Side-chain edits in a minibinder designed against DctR

The target was the response regulatory domain of the probable C4-dicarboxylate response regulator DctR from Bacillus subtilis.

Target sequence: KVLLIEDDPMVQEVNKDFITTVKGVTVCATAGNGEEGMKLIKEEQPDLVILDVYMPKKDGIKTLQEIRKQKLEVDVIVVSAAKDKETISLMLQNGAVDYILKPFKLERMRQALEKYK

Starting minibinder sequence: HLSKEEKVEIYARLLINIELFYEEGAISKRLANRLSKYVEKRIRELAENYTLEEPGISFEIKGGKIKVTIDEEELDRYQDEVYQ

Modelled complex:
């Protein structure tokens, strides 16, 4: 049971198709921004959030920090094209359980998702 | 808000990911074609010329012609280094 946070509707649709190719995984809801994501985490109580961000230091960190500030019990995987070690470390330090580089292979996504069976 | 160029980068990366999934057998040719056409249409609306080149991947649009190249071994090596 996965919540996808992604602000672009085209990316959202394609990523949803990608994620559901993983056996045993369903996308219970999609959110276009962090605020909508926070509401849906509370309403849908997903097992996992996939946070797909273009600028993780700008938008992703705020969402991660808010989830932790509100003490929501949900694991977050960040998906981003940002590849610098400072960004990756920052996301992990702020509570992300994994960081997946784009483009990603099904196996990499499956590995991340299997940690939370 | 994202600029046209930033959106083109996002969609170019998405198109590369669709192609990667197809090449590794994760999605059917029919699904890959449908998703690719969907994304390519939007890219053409936003840009006439744009190039993205990174280790193991490239994207180019010039005069409405789109080319995607993936070197899976190079991409894997590069990403393994980043994850360490």
């Amino acid at each position: 049971k996965v919540l996808l946070i992604e602000d672009d509707p085209m990316v959202q649709e394609v990523n949803k198709d990608f994620i559901t190719t993983v056996k045993g995984v369903t996308v219970c809801a999609t959110a276009g921004n962090g605020e909508e994501g926070m509401k849906l985490i509370k309403e849908e109580q997903p097992d996992l959030v996939i946070l797909d961000v273009y600028m993780p230091k700008k938008d992703g960190i705020k969402t991660l920090q808010e989830i932790r500030k509100q003490k929501l019990e949900v694991d977050v995987i960040v998906v981003s094209a940002a590849k610098d070690k400072e960004t990756i470390s920052l996301m992990l330090q702020n509570g992300a359980v994994d960081y997946i580089l784009k483009p990603f292979k099904l196996e990499r996504m499956r590995q991340a998702l299997e940690k939370y069976k | 808000h994202l600029s046209k160029e930033e959106k083109v980068e996002i969609y170019a990366r998405l198109l590369i990911n669709i192609e990667l999934f197809y090449e590794e057998g994760a999605i059917s040719k029919r699904l890959a074609n449908r998703l690719s056409k969907y994304v390519e249409k939007r890219i053409r609306e936003l840009a006439e010329n744009y190039t993205l080149e990174e280790p193991g991947i490239s994207f180019e649009i010039k005069g409405g012609k789109i080319k995607v190249t993936i070197d899976e071994e190079e991409l894997d090596r590069y990403q393994d280094e980043v994850y360490q």

All structures and statements about binding below come from predictions of the interface, and none was tested by experiment.

The first variant changed asparagine 17 to serine and phenylalanine 21 to alanine in the binder's first helix. Asn17 had touched target Phe18, Pro103 and Phe104 and hydrogen-bonded to the Phe104 backbone, while Phe21 lay against target Phe18, Phe104, Lys105 and Leu106. Predicted binding was about the same, and the starting design remained the parent, the design on which further edits were made. Ser17 kept the hydrogen bond and Ala21 still reached Phe18 and Leu106, which may explain why smaller residues were tolerated.

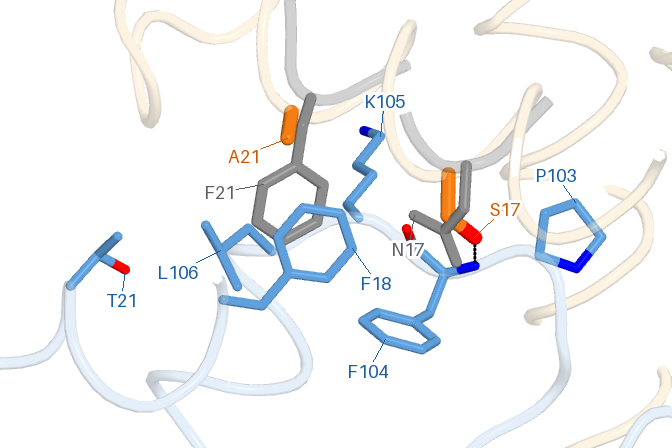
Phenylalanine 21 to alanine and asparagine 17 to serine, with old side chains in gray, new ones in orange, and target residues including Phe18, Phe104 and Leu106 in blue. Only one of the repeated predictions is pictured each time, with dashes for its possible hydrogen bonds; the text counts only contacts that most of the models share.

The next variant changed arginine 42 to methionine in the second helix and glutamine 79 to glutamate in the third. Arg42 had rested on target Met10; Gln79 had touched target Leu101 and hydrogen-bonded to the Pro103 backbone. Predicted binding was weaker. Met42 kept the Met10 contact, but Glu79 only grazed its neighbors. Glutamate cannot donate a hydrogen bond to a backbone carbonyl as glutamine can, making it the likelier cause.

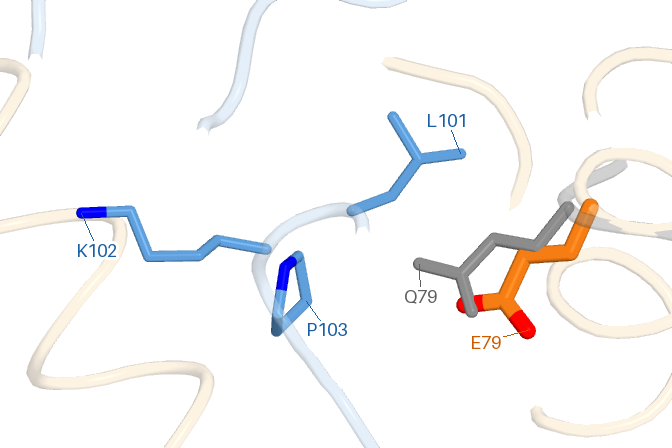
Glutamine 79 to glutamate, beside target Leu101, Lys102 and Pro103.

Isoleucine 16 to glutamine was paired with valine 82 to aspartate. Ile16 had contacted target Pro103, and Val82, in the third helix, target Lys83 and Leu101. The pair weakened predicted binding. Both new residues made only marginal contact, and binder Gln79 lost its packing against Leu101. Polar groups probably suited this largely nonpolar surface poorly.

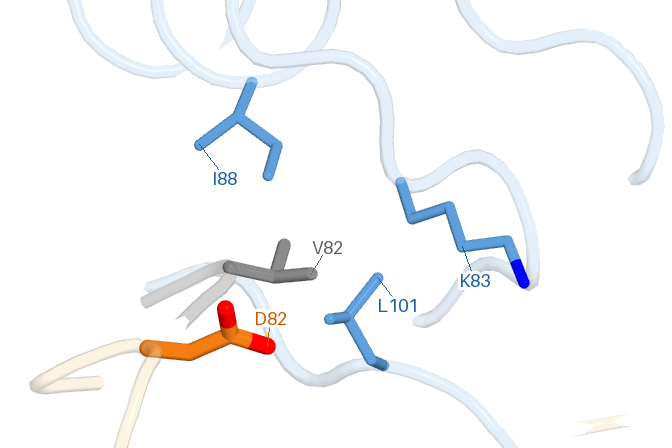
Valine 82 to aspartate, with target Lys83, Ile88 and Leu101.

Leucine 14 to alanine, in the first helix, came with isoleucine 27 to leucine, in a loop. Leu14 had sat among target Met10, Val11 and Val14, whereas Ile27 only brushed target Thr21. Binding was predicted to be weaker. Leu27 remained peripheral, Ala14 scarcely reached Val11, and binder Tyr11 lost contact with Met10 and Val11. Shortening the leucine probably left this hydrophobic face of the target helix underfilled.

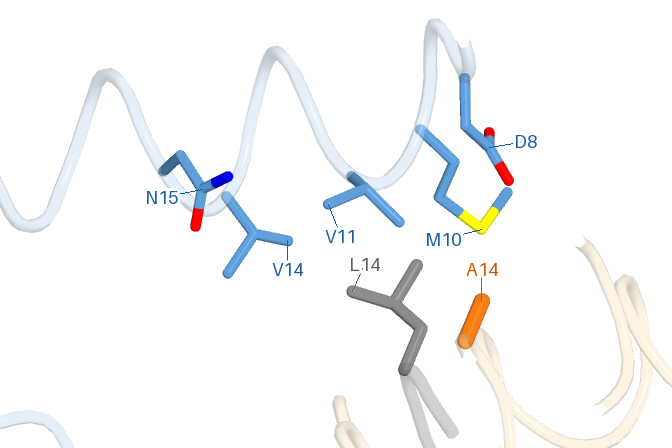
Leucine 14 to alanine, near target Met10, Val11 and Val14.

In the first helix, glutamate 6 to glutamine was combined with arginine 13 to isoleucine. Glu6 had leaned on target Tyr54, and Arg13 had touched target Ala81 while lying close to the positively charged Lys83. Predicted binding was stronger, and this variant became the parent. Gln6 kept the Tyr54 contact, while Ile13 settled against target Lys102 and Pro103. Exchanging charge repulsion for nonpolar packing plausibly explained the gain, although neither edit was tried alone.

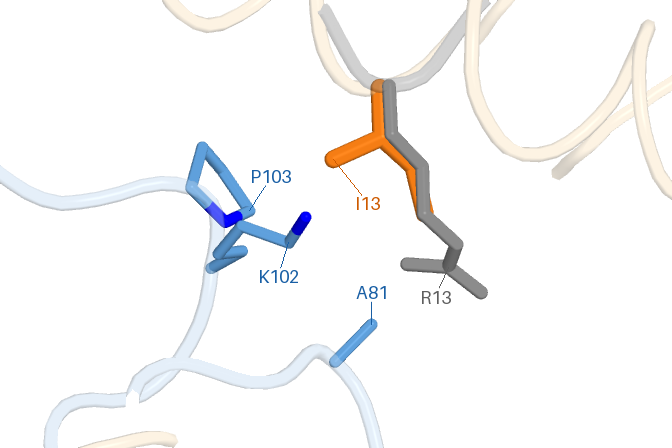
Arginine 13 to isoleucine, with target Ala81, Lys102 and Pro103.

The new parent received the edits glutamine 6 to methionine and asparagine 17 to isoleucine. Gln6 had touched target Tyr54; Asn17 had met target Phe18 and Pro103 and bonded to the Phe104 backbone. Predicted binding was essentially unchanged, and neither edit was kept. Met6 stayed on Tyr54, while Ile17 lost the hydrogen bond but lay against Phe18, Pro103 and Phe104. Extra nonpolar contact, here and elsewhere, may have offset the lost bond.

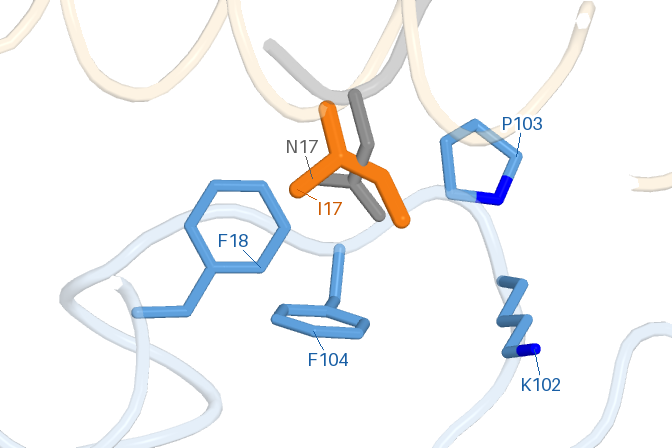
Asparagine 17 to isoleucine, beside target Phe18, Pro103 and Phe104.

Another variant changed tyrosine 38 to phenylalanine in the second helix and tyrosine 83 to isoleucine in the third. Tyr38 had touched target Met10 and hydrogen-bonded to Glu13, while Tyr83 lay on target Leu101 and bonded to its backbone. The result was weaker predicted binding. Phe38 hardly reached Met10, and Ile83 contacted target Ile88 and Leu101 without a hydrogen bond. Both side chains lacked the hydroxyl group, and either edit could have been responsible.

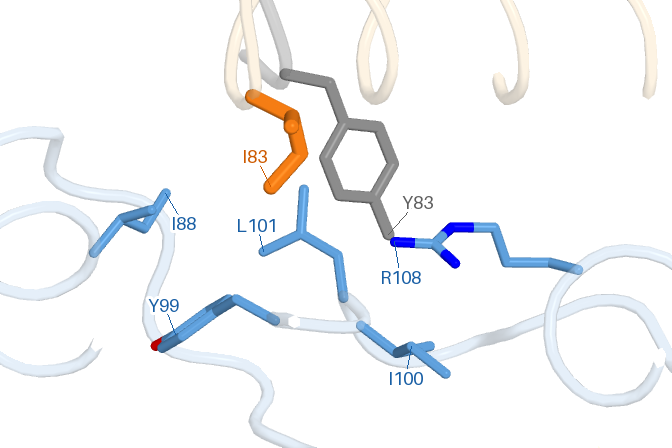
Tyrosine 83 to isoleucine, near target Ile88, Leu101 and Arg108.

Tyrosine 11 to phenylalanine and isoleucine 16 to phenylalanine both altered the first helix. Tyr11 had contacted target Asp8, Met10 and Val11, hydrogen-bonding to Asp8, and Ile16 had rested on target Pro103. Predicted binding fell below that of the parent. Both phenylalanines kept those neighbors, but the Asp8 bond disappeared, and binder Leu14, Ile18 and Leu20 lost some packing. The missing hydroxyl, or added bulk at position 16, may have unsettled the helix.

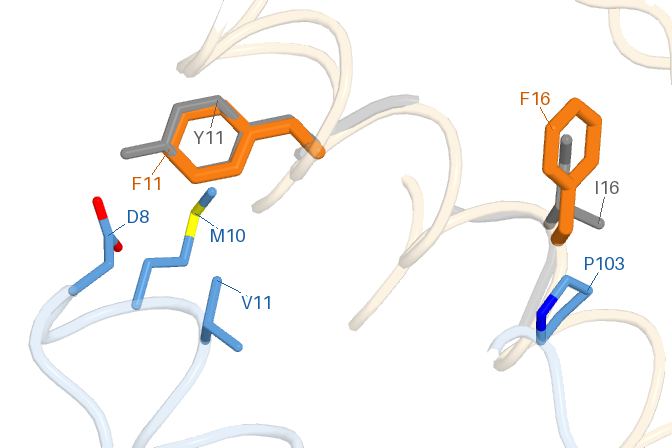
Tyrosine 11 and isoleucine 16 each changed to phenylalanine, with target Asp8, Met10, Val11 and Pro103.

Phenylalanine 21 to histidine was tried with glutamine 79 to aspartate. Phe21 had lain between target Phe18 and the stretch from Phe104 to Leu106, and Gln79 had touched target Leu101 and bonded to the Pro103 backbone. Modelled binding was weaker. His21 retained its neighbors, but Asp79 lost the hydrogen bond, and binder Glu24 and Glu72 lost interactions with target Lys105 through Glu107. As with glutamate earlier, an acid at position 79 seemed unable to replace the amide, though the polar histidine may have contributed.

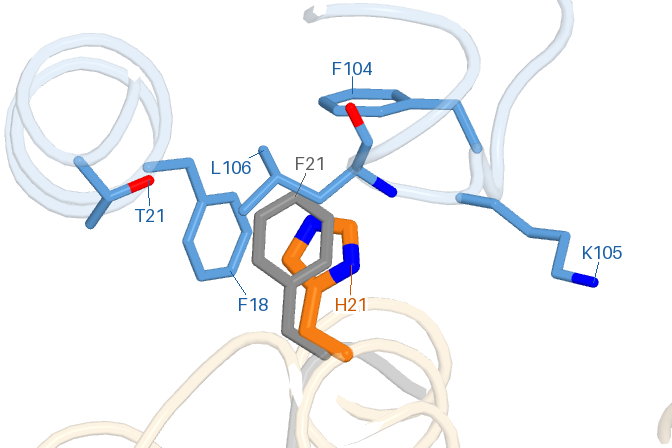
Phenylalanine 21 to histidine, among target Phe18, Phe104, Lys105 and Leu106.

Leucine 14 to alanine was then combined with phenylalanine 21 to leucine. Leu14 had covered target Met10, Val11 and Val14, and Phe21 target Phe18 and Phe104 through Leu106. This variant was predicted to bind more weakly. Ala14 had no stable contact, and Leu21 no longer reached Phe104. Because both variants with Ala14 fared worse, whereas even alanine had been tolerated at position 21, losing Leu14 was the more probable cause.

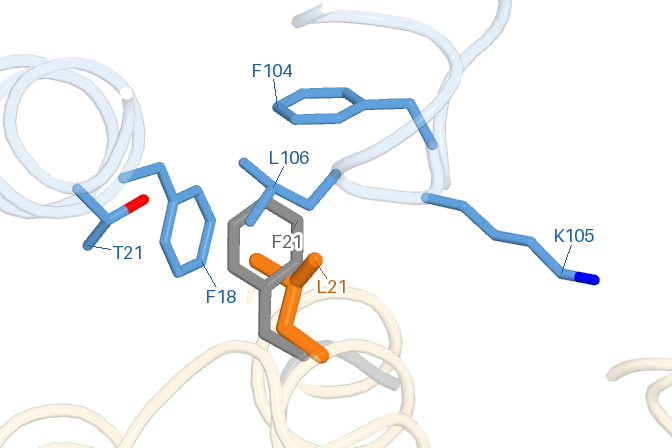
Phenylalanine 21 to leucine, with target Phe18, Phe104, Lys105 and Leu106.

Tyrosine 38 to methionine accompanied tyrosine 78 to phenylalanine. Tyr38 had contacted target Met10 and Glu13, hydrogen-bonding to the latter, and Tyr78, in the third helix, had lain along target Lys83. The edits strengthened predicted binding and were carried forward in a new parent. Met38 touched Met10 and Glu13 without the hydrogen bond, and Phe78 stayed on Lys83. That bond thus appeared dispensable. Flexible methionine may have fitted the target helix better, but the contacts did not clearly explain the gain or assign it to either edit.

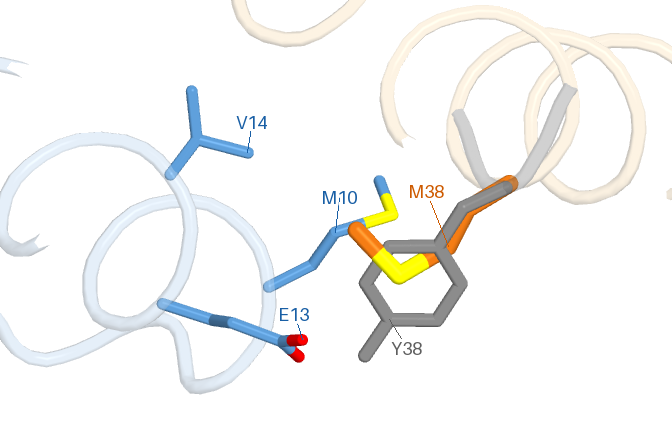
Tyrosine 38 to methionine, beside target Met10, Glu13 and Val14.

On this parent, asparagine 17 to serine was joined by alanine 26 to glycine. Asn17 had contacted target Phe18, Pro103 and Phe104, and Ala26, in the loop after the first helix, target Leu106. Predicted binding weakened. Ser17 kept Phe18 and the bond to the Phe104 backbone but gave up its other packing, while Gly26 only skimmed target Thr21 and Leu106. Losing the methyl group and loosening the loop may have compounded the smaller footprint of serine.

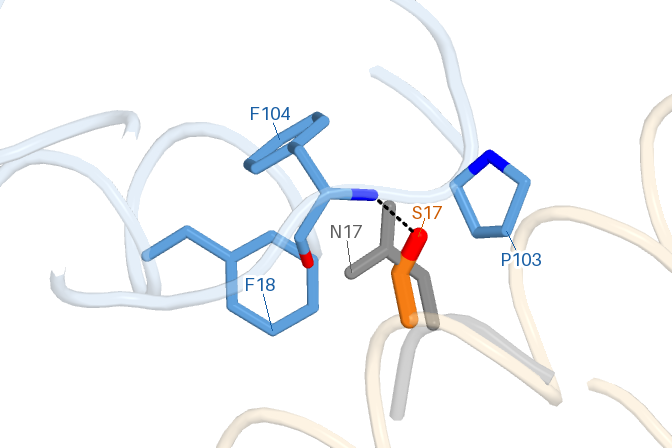
Asparagine 17 to serine, with target Phe18, Pro103 and Phe104.

Asparagine 17 to serine was also paired with tyrosine 83 to glutamate. Asn17 had the contacts just described, and Tyr83 in this parent touched target Leu101 and Arg108 and bonded to the Leu101 backbone. Predicted binding was far weaker. Ser17 again lost packing against target Pro103 and Phe104, whereas Glu83 kept its Leu101 interactions and formed a salt bridge with Arg108. The contacts did not account for so large a loss; one possibility was the cost of partly burying a charge where an aromatic ring had been.

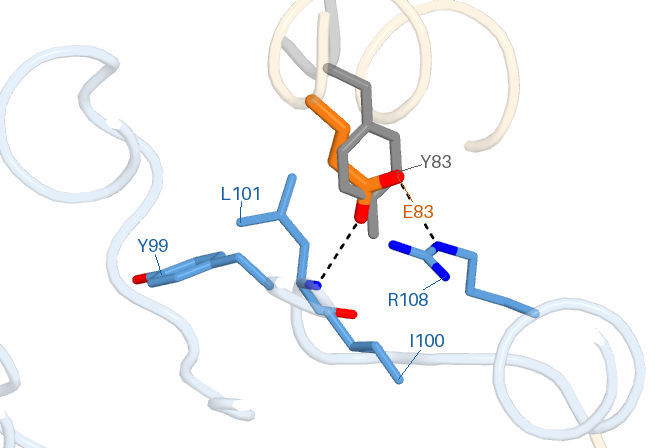
Tyrosine 83 to glutamate, near target Tyr99, Ile100, Leu101 and Arg108.

A related variant combined isoleucine 13 to arginine with tyrosine 83 to glutamate. Ile13 had rested on target Lys102 and Pro103, and Tyr83 on target Leu101 and Arg108. Computed binding was weaker than the parent's. Arg13 returned to target Ala81, near the like charge of Lys83. Glu83 again paired with Arg108, and binder Arg34 gained a salt bridge to target Asp17, but these apparently could not compensate for the renewed repulsion, the lost ring, or both.

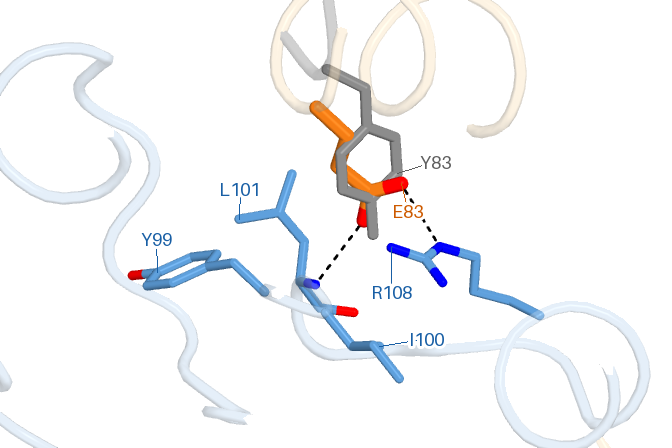
Tyrosine 83 to glutamate, shown with target Leu101 and Arg108.

Methionine 38 to asparagine came with glutamate 81 to tyrosine. Met38 had touched target Met10 and Glu13, and Glu81, in the third helix, had made a backbone hydrogen bond with target Lys85. Predicted binding stayed about level, and the parent was retained. Asn38 only brushed Met10 and Tyr81 found no lasting partner, though binder Leu14 regained Met10. Close packing at position 38 therefore seemed not to be essential.

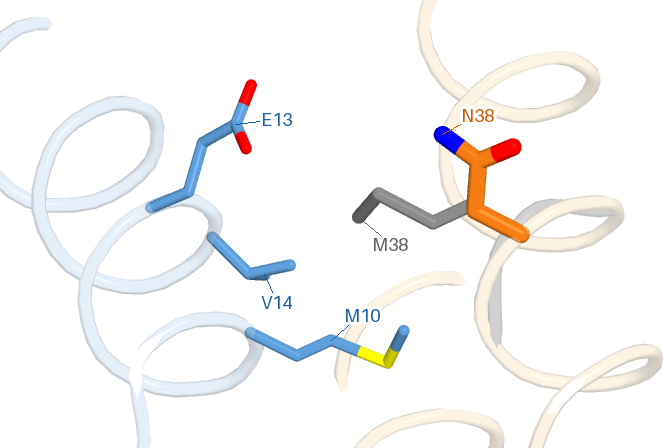
Methionine 38 to asparagine, with target Met10, Glu13 and Val14.

Lysine 7 to arginine, in the first helix, was tested with leucine 75 to phenylalanine, in the third. Lys7 had no consistent target contact, and Leu75 only grazed target Pro103. There was no appreciable change in predicted binding, so the parent stood. Arg7 just reached target Asp8, and Phe75 lay against target Pro103 and Lys105, but binder Gln79 lost contact with target Leu101. The gain and loss may have cancelled.

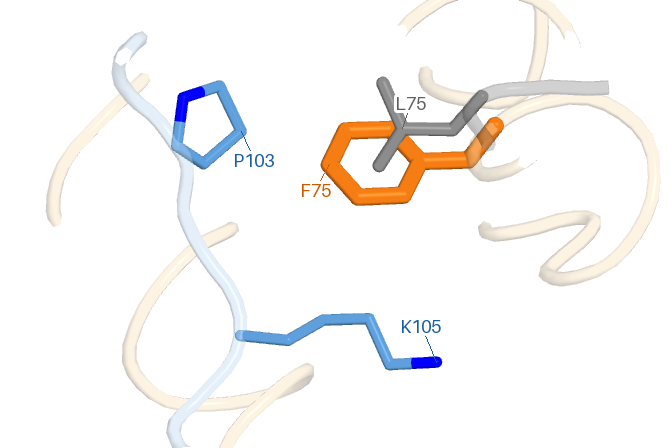
Leucine 75 to phenylalanine, beside target Pro103 and Lys105.

The best design overall carried glutamate 6 to glutamine, arginine 13 to isoleucine, tyrosine 38 to methionine and tyrosine 78 to phenylalanine. Its predicted binding was far stronger than that of the starting design, and its interface was modelled with confidence.

Final sequence: HLSKEQKVEIYAILLINIELFYEEGAISKRLANRLSKMVEKRIRELAENYTLEEPGISFEIKGGKIKVTIDEEELDRFQDEVYQ

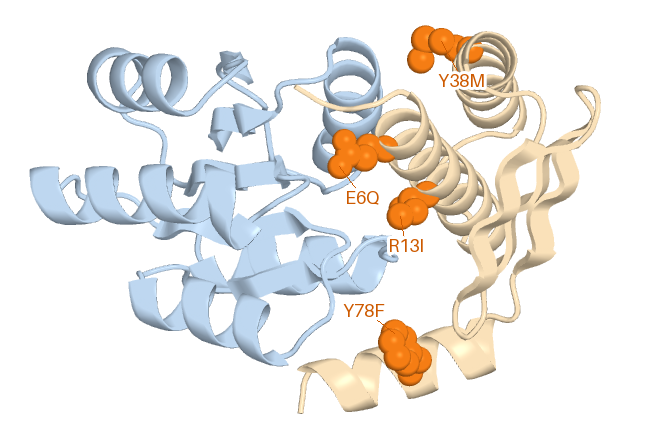
The final complex, with the target in pale blue, the binder in pale orange and side chains that differ from the start as orange spheres.

Although paired edits left individual roles a matter of inference, the predictions favored nonpolar coverage of target Met10, Val11, Val14 and Phe18 and of the stretch from Leu101 to Leu106. On the binder this meant leucine at 14, isoleucine at 13 and 16, alanine at 26 and valine at 82, with methionine at 38 and phenylalanine at 78 favored as a pair. They also favored neutral hydrogen-bonding side chains: binder Tyr11 for target Asp8, and binder Gln79 and Tyr83 for the target backbone at Pro103 and Leu101. Binder positions 17 and 21 were central but tolerated some substitutions, with no variant there improving on asparagine and phenylalanine. The predictions disfavored variants that placed a positive charge at binder position 13 near target Lys83, shortened Leu14, or put an acid at binder position 79, 82 or 83, even where a new salt bridge formed.